Q: The target is a DUF3368 domain-containing protein from Bacteroidota: MIDRIIVADTSVLIALSNIDQLEILKHVYQFIYVTKEVSEEFGEDLPSWIKIEEVKDNKKIELLQLELDRGEASSIVLAIEQENSQLIIDERKGRGIARRMGIKIIGLLGVIIMAKEKGIIQNVRPILKKLEEVGFRISVNLKRKILQRTGEI
The starting nanobody is: QVQLVESGGGLVQAGGSLRLSCAASGRTDSIRTMGWFRQAPGKEREFVAAIVLDDGGTYYADSVKGRFTISRDNAKNTVYLQMNSLKPEDTAVYYCAARFRSSFGLFDPRLYKYWGQGTQVTVSS

Predicted complex (target, then binder):
């Protein structure tokens, strides 16, 4: 049985850590993987359920770095190197590249919605507020759609 | 391959104003966000303001809203921080920062790849 490997970019770790909700990832996925580059950008000790993997194809990272930062580039390459993977990524250009390379992607807000739907969190609204307080941009229209989907309006 | 140079720091009385400048050089075509952070002695570097170059959106820490304004020179890769109604609590080294991301995480310094050397701002009471 081949389990899906969940790869996360730096911005997801920072966002959830800054609002003290990093454990959402553990409860949704049990284990996630980050590249060495992502771990270095994050700069804090990682819990044991976040595994650090080295990317094998550094030339692909160098090519993607022409348009992306190193954390995003390395995360995309790690996802490609896995037989079955999903990448948690929010940057528009990085998402586009990953999608065209056949990588299954999800954004941070999608993970939070899934956490609510699985009963891991009670409400999404307080999480969205905390994310905005730490500098995450969420449009009024997107926030409304999320809250409607989760039954919080 | 991006160099950032701050200027405009100095000593000013409480209630006064200063304008900081940050000039970017090198591979500036990939910059998506520029911002200002500050660090007081014994404290962590904290977010002050940012501008997203793609859409011109501006963002501020709550402590400076209404007093500070970030702006850019449309013809150059230069950003400015106009600091009005300065308080002793604004005393810090101010750093210009840049990154290739336009996504979330504007307030966290770990997502900024390039940094200036810093300029001292001192607000006396």
């Amino acid at each position: 049985m081949i389990d899906r490997i969940i790869v996360a970019d730096t911005s997801v770790l920072i966002a959830l850590s800054n609002i003290d909700q990093l454990e959402i990832l553990k409860h949704v996925y049990q284990f996630i993987y980050v590249t060495k580059e992502v771990s270095e950008e994050f700069g804090e000790d990682l819990p044991s359920w976040i595994k650090i993997e080295e990317v094998k194809d550094n030339k692909k990272i160098e090519l993607l770095q022409l348009e992306l930062d190193r954390g995003e580039a390395s995360s995309i390459v790690l996802a490609i190197e896995q037989e079955n993977s999903q990448l948690i990524i929010d940057e528009r250009k990085g998402r586009g590249i990953a999608r065209r390379m056949g990588i299954k992607i999800i954004g941070l807000l999608g993970v939070i919605i899934m956490a609510k739907e699985k009963g891991i969190i009670q409400n999404v609204r307080p999480i969205l507020k905390k994310l905005e307080e730490v500098g995450f941009r969420i449009s009024v229209n997107l926030k409304r759609k999320i809250l409607q989907r989760t039954g919080e309006i | 391959q991006v160099q950032l140079v701050e200027s405009g720091g100095g000593l000013v009385q409480a209630g006064g104003s200063l304008r900081l400048s940050c000039a970017a050089s090198g591979r500036t075509d990939s910059i998506r966000t520029m911002g200002w952070f500050r660090q007081a002695p014994g404290k962590e570097r904290e977010f002050v303001a940012a501008i997203v170059l793609d859409d011109g959106g501006t963002y501020y820490a709550d402590s400076v809203k209404g007093r500070f304004t970030i702006s850019r020179d449309n013809a150059k890769n230069t950003v400015y921080l106009q600091m009005n109604s300065l308080k002793p609590e604004d005393t810090a080294v101010y750093y210009c920062a840049a990154r290739f991301r336009s996504s979330f995480g504007l307030f966290d310094p770990r997502l900024y790849k390039y940094w200036g050397q810093g300029t001292q701002v001192t607000v006396s009471s």
Where is the site?

A: It spans target helices bearing Ser11, Ile14, Asn18 and Glu41, and loops bearing Asp69, Asp90, Glu91 and Phe136. Numbering is sequential along each chain, and all substitutions are in the nanobody. Structures and outcomes here are computed predictions, and real binding may differ.

Q: The starting design has no reliable pose, so its contacts are unknown. What does F104Y in CDR3 do?

A: It is expected to enhance affinity and becomes the running best. Tyr104 hydrogen-bonds to the target's Ser11, Asp90 and Val12 backbone and rests against Ala15 and Phe136. The added hydroxyl probably anchors the ring.

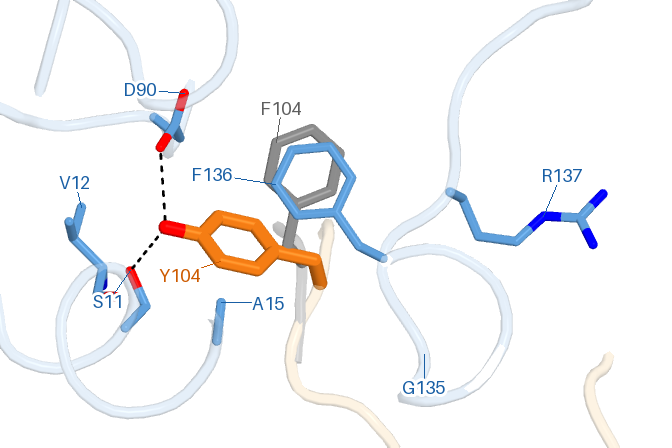
F104Y near target Ser11, Asp90 and Phe136, with the old side chain gray, the new one orange and target residues blue. The close-ups each come from a single predicted structure, whose polar contacts are dashed; some don't hold up in repeat predictions, and the text doesn't count them.

Q: Arg101 in CDR3 forms salt bridges with the target's Asp9, Glu41, Asp69 and Glu72. What about R101F?

A: The calculation disfavors it. No dependable pose emerges, plausibly because a neutral ring cannot pair with that acidic cluster.

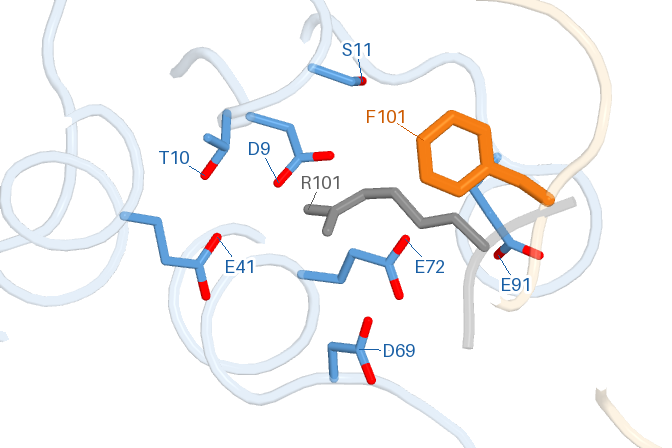
R101F with target Asp9, Glu41, Asp69 and Glu72.

Q: The binder's Asp108, also in CDR3, touches target Ile14 and hydrogen-bonds to Asn18. And D108N?

A: It is far inferior by the score, with no trustworthy pose. Asparagine is similar in size, so the negative charge may matter.

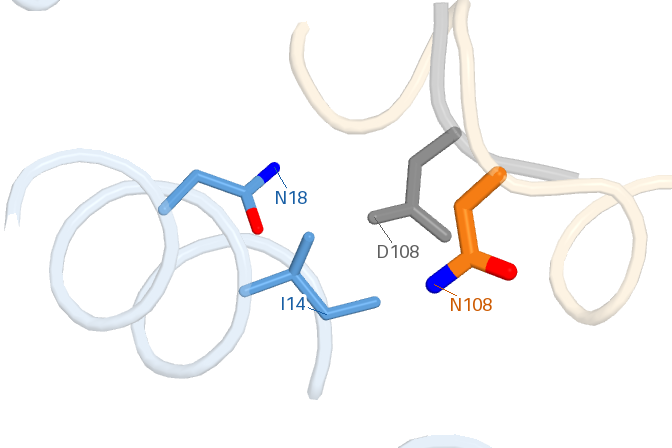
D108N with target Ile14 and Asn18.

Q: Phe100 in CDR3 lies against target Leu68 and Asp69, its backbone hydrogen-bonding to Asp69. How does F100R fare?

A: It is favored by the calculation and carried forward. Arg100 hydrogen-bonds to the target backbone at Gln65, Leu66 and Leu68, probably because its guanidinium suits exposed carbonyls. The binder's Lys113 gains a salt bridge to Glu41, while Arg101 loses its own.

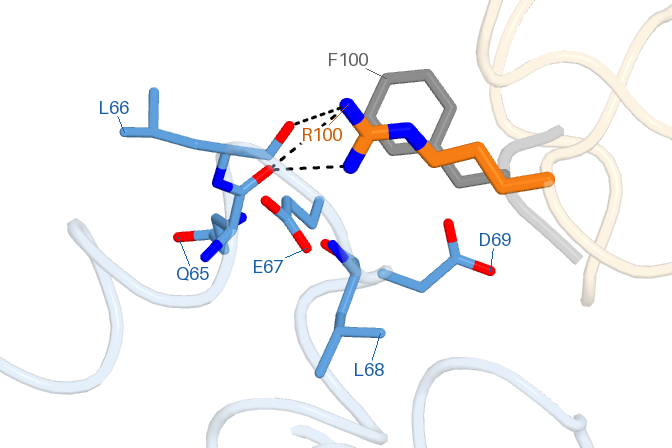
F100R with target Gln65, Leu66 and Leu68.

Q: In CDR3, Ser102's backbone hydrogen-bonds to target Glu91, and Phe107 covers Glu133, Val134 and Gly135. What of S102K+F107A?

A: The pair is expected to hurt greatly. The pose becomes uncertain, and neither substitution can be blamed individually.

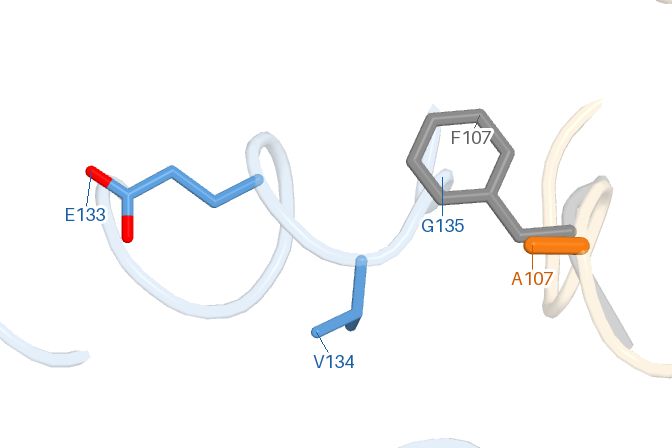
F107A, laid onto the earlier design's pose, with target Glu133, Val134 and Gly135.

Q: What if Phe107 gives up that same patch through F107G alone?

A: The score is essentially unchanged, and the running best stays. Gly107 only grazes target Val134, but the binder's Tyr59 reaches Gly135 and Arg101 regains Glu41. The ring seems dispensable.

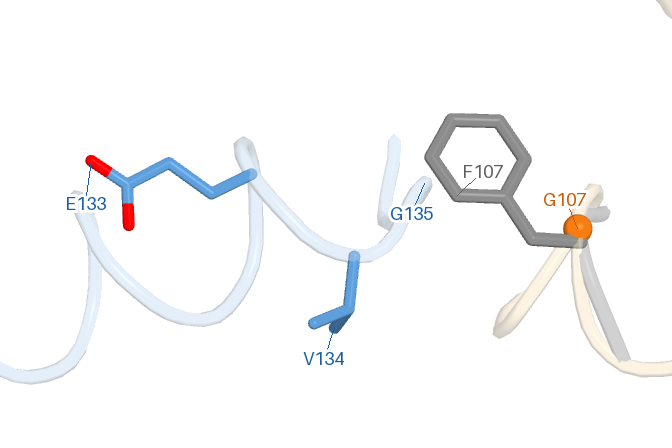
F107G with target Glu133, Val134 and Gly135.

Q: Neighboring Leu106 leans on target Arg137. With Phe107 still on its patch, how does L106Q+F107L do?

A: It is far superior by the score and becomes the running best. Gln106 just brushes target Gly135, while Leu107 sits on Val134 and Gly135. The binder's Thr58 backbone gains a hydrogen bond to Arg137, and Arg110 one to Asn18, though Asp55 loses its salt bridge to Arg137. The loop may settle better, but the credit cannot be divided.

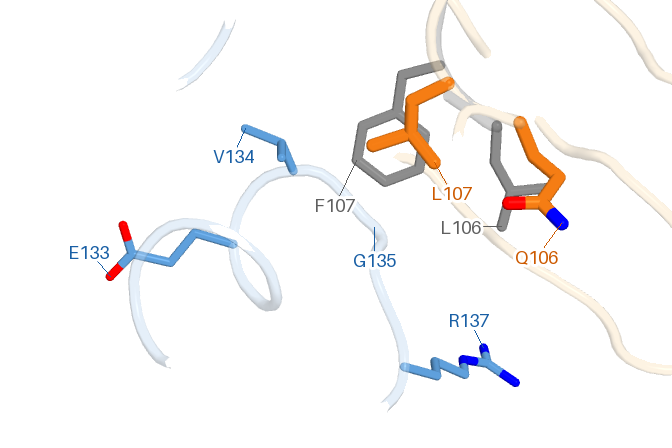
L106Q+F107L with target Val134, Gly135 and Arg137.

Q: Ser102 holds target Glu91 through its backbone, and Lys113 in CDR3 forms salt bridges with Glu41 and Asp69. What about S102K+K113I?

A: This candidate is expected to reduce affinity sharply. It has no reliable pose. Lost charge pairing could be responsible, as could the bulkier Lys102.

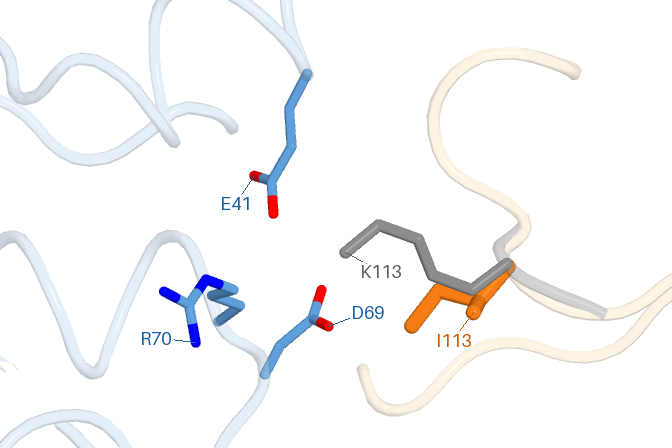
K113I, laid onto the earlier design's pose, with target Glu41 and Asp69.

Q: And S102P alone, at that backbone contact with Glu91?

A: The calculation strongly disfavors it. Pro102 scarcely meets target Glu91. Proline lacks an amide hydrogen and restricts the backbone, either of which could break the hydrogen bond.

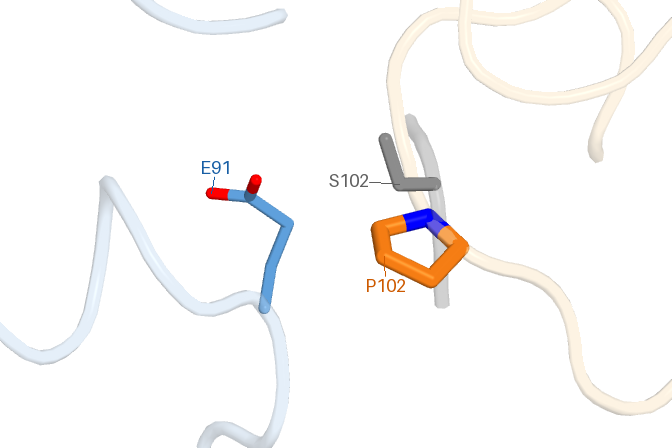
S102P with target Glu91.

Q: Arg101 now pairs with target Asp9, Glu41 and Asp69 and hydrogen-bonds to Ser11, while Leu107 rests on Val134 and Gly135. What does R101N+L107D do?

A: It is expected to hurt badly, and no credible pose is found. Removing a positive charge from the acidic cluster and placing a carboxylate against valine are both plausible causes.

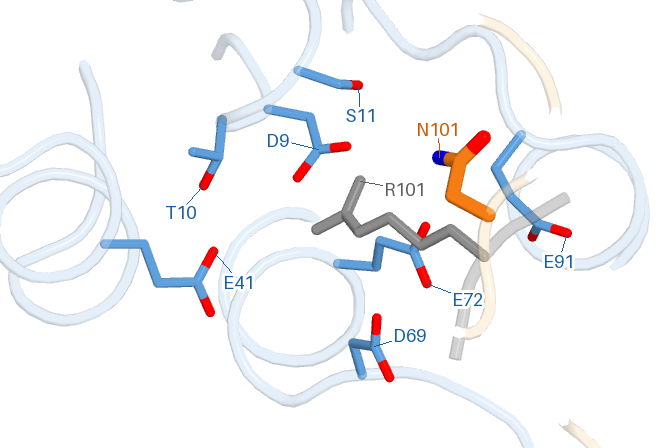
R101N with target Asp9, Ser11, Glu41 and Asp69.

Q: Tyr104 hydrogen-bonds to target Asp90 and nestles among Ser11, Ala15, Leu108 and Phe136. The binder's Asp108 still meets Ile14 and Asn18. What about Y104F+D108N?

A: By the score it is far inferior. Phe104 shifts away from target Asp90 toward Ile14, Asn18 and Val134, and Asn108 hardly reaches Ile14. Both positions lose their hydrogen bonds, so either may contribute.

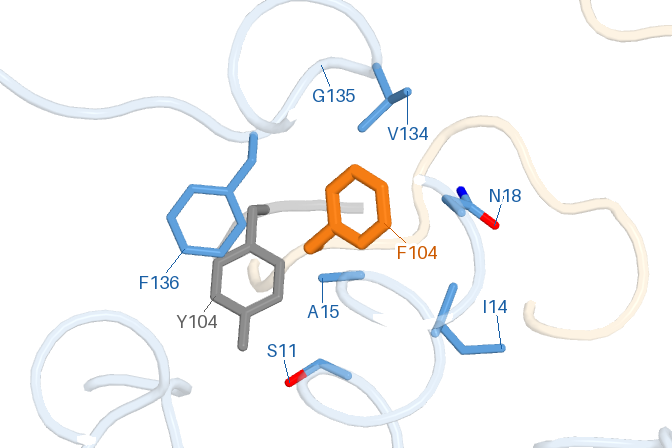
Y104F with target Ile14, Ala15, Asn18 and Phe136.

Q: Ser103 in CDR3 hydrogen-bonds to target Glu91 through both side chain and backbone. How does S103R compare?

A: It is strongly disfavored by the calculation. Arg103 keeps the backbone bond and reaches the target's Asp90 backbone, but forms no salt bridge. The small hydroxyl seems to fit Glu91 better than a long, charged side chain.

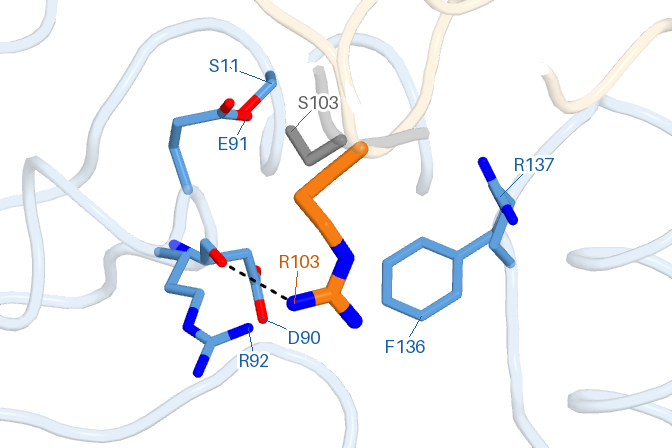
S103R with target Asp90 and Glu91.

Q: What does Y104Q do where tyrosine contacts target Asp90, Ala15 and Phe136?

A: A large drop in affinity is expected. Gln104 lies against target Phe136 and Arg137, bonding to the latter's backbone and leaving Asp90 behind. Polarity without the ring is apparently insufficient.

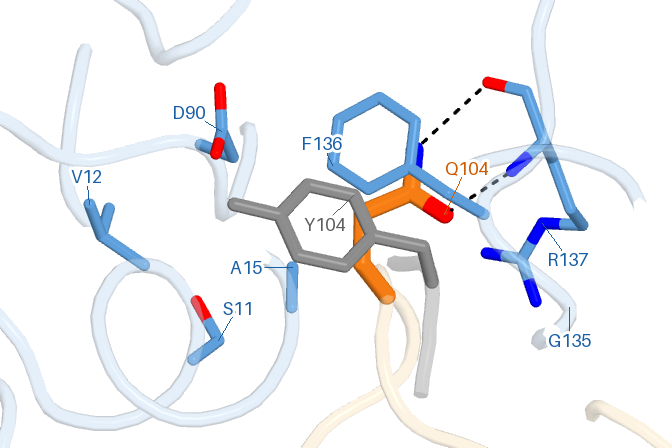
Y104Q with target Asp90, Phe136 and Arg137.

Q: Tyr59 in CDR2 rests on target Arg137, and the binder's Asp108 contacts Ile14 and Asn18. What of Y59I+D108K?

A: The calculation heavily disfavors the pair. Ile59 keeps the Arg137 contact, whereas Lys108 only skims Asn18. The charge reversal is the likelier culprit, though it is not isolated.

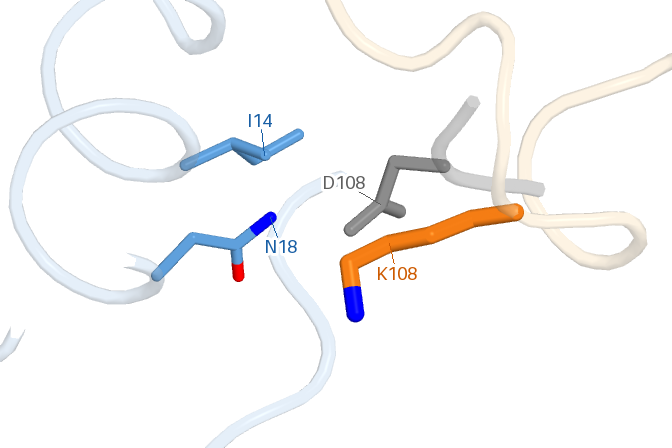
D108K with target Ile14 and Asn18.

Q: Arg100 hydrogen-bonds to the target backbone at Gln65 and Leu68 and touches Asp69. What happens with the reversion R100F?

A: It is inferior by the score. Phe100 still touches Asp69 but cannot donate those hydrogen bonds, which supports the earlier reading.

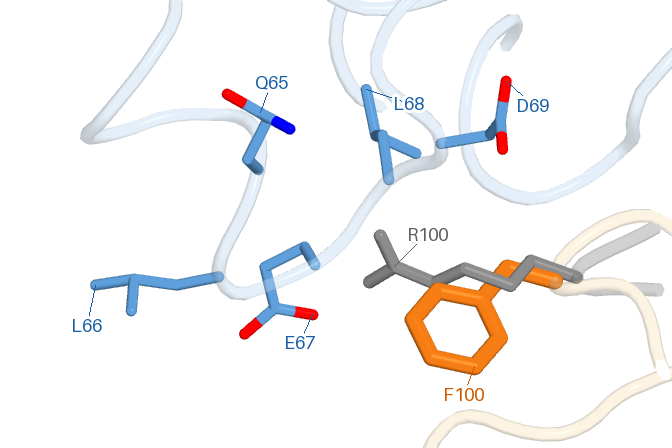
R100F with target Gln65, Leu68 and Asp69.

Q: How does D108N alone fare in this running best, where the aspartate meets target Ile14 and Asn18?

A: Again it is expected to hurt greatly. Asn108 loses the bond to Asn18, and the binder's Tyr104 drifts from Asp90 toward Ile14 and Asn18. The aspartate may help hold the whole loop in register.

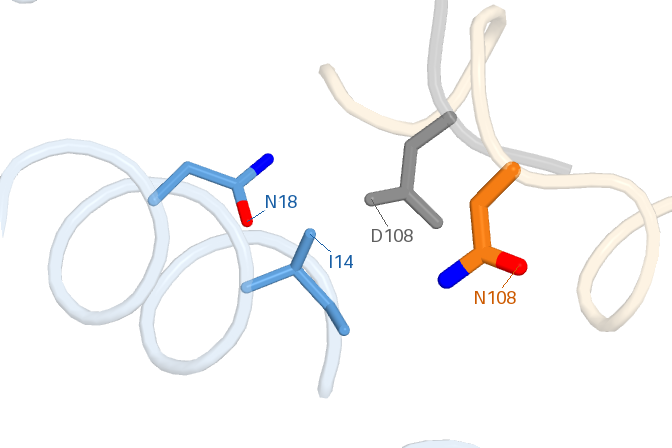
D108N with target Ile14 and Asn18.

Q: And Y104F alone, where tyrosine bonds to target Asp90 and sits between Ser11 and Phe136?

A: It is expected to reduce affinity considerably. Phe104 touches target Ala15, Gly135 and Phe136 but loses Ser11 and Asp90. Only a hydroxyl is removed, so that group probably positions the ring.

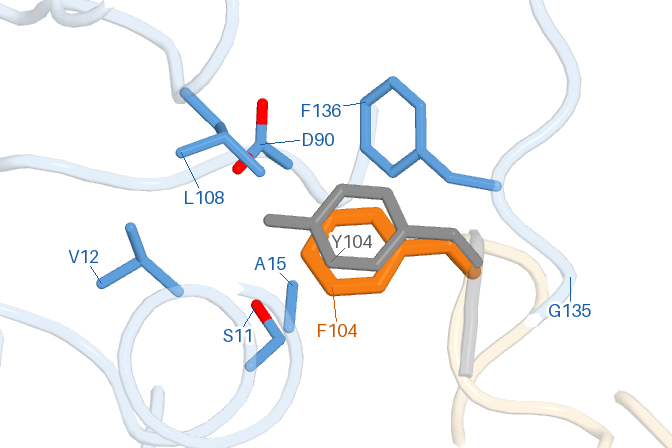
Y104F with target Ser11, Ala15, Asp90 and Phe136.

Q: Which design is best overall?

A: The one carrying F100R+F104Y+L106Q+F107L, which is far superior to the start by the score and has a confidently predicted interface: QVQLVESGGGLVQAGGSLRLSCAASGRTDSIRTMGWFRQAPGKEREFVAAIVLDDGGTYYADSVKGRFTISRDNAKNTVYLQMNSLKPEDTAVYYCAARRRSSYGQLDPRLYKYWGQGTQVTVSS

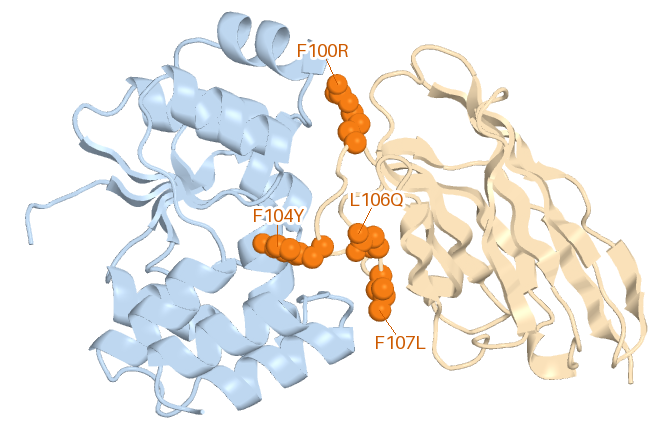
The final complex, with the target pale blue, the binder pale orange and side chains that differ from the start as orange spheres.

Q: What does this target want from a binder?

A: The predictions favor an interface carried by CDR3. They favor arginine at 101 for the target's acidic cluster around Asp9, Glu41 and Asp69, probably aided by Lys113, and arginine at 100 for the backbone of Gln65 and Leu68. Position 104 calls for tyrosine, with its ring against Ala15 and Phe136 and its hydroxyl at Asp90. Serines at 102 and 103 suit Glu91, and aspartate at 108 suits Asn18. Gln106 and Leu107 are favored as a pair, with no evident need for a ring at 107.

The predictions argue against phenylalanine at 100, 101 or 104, glutamine at 104, proline at 102 and removal of the charge at 108. Nor does the acidic surface welcome positive charge everywhere, since arginine at 103 is strongly disfavored even beside Glu91.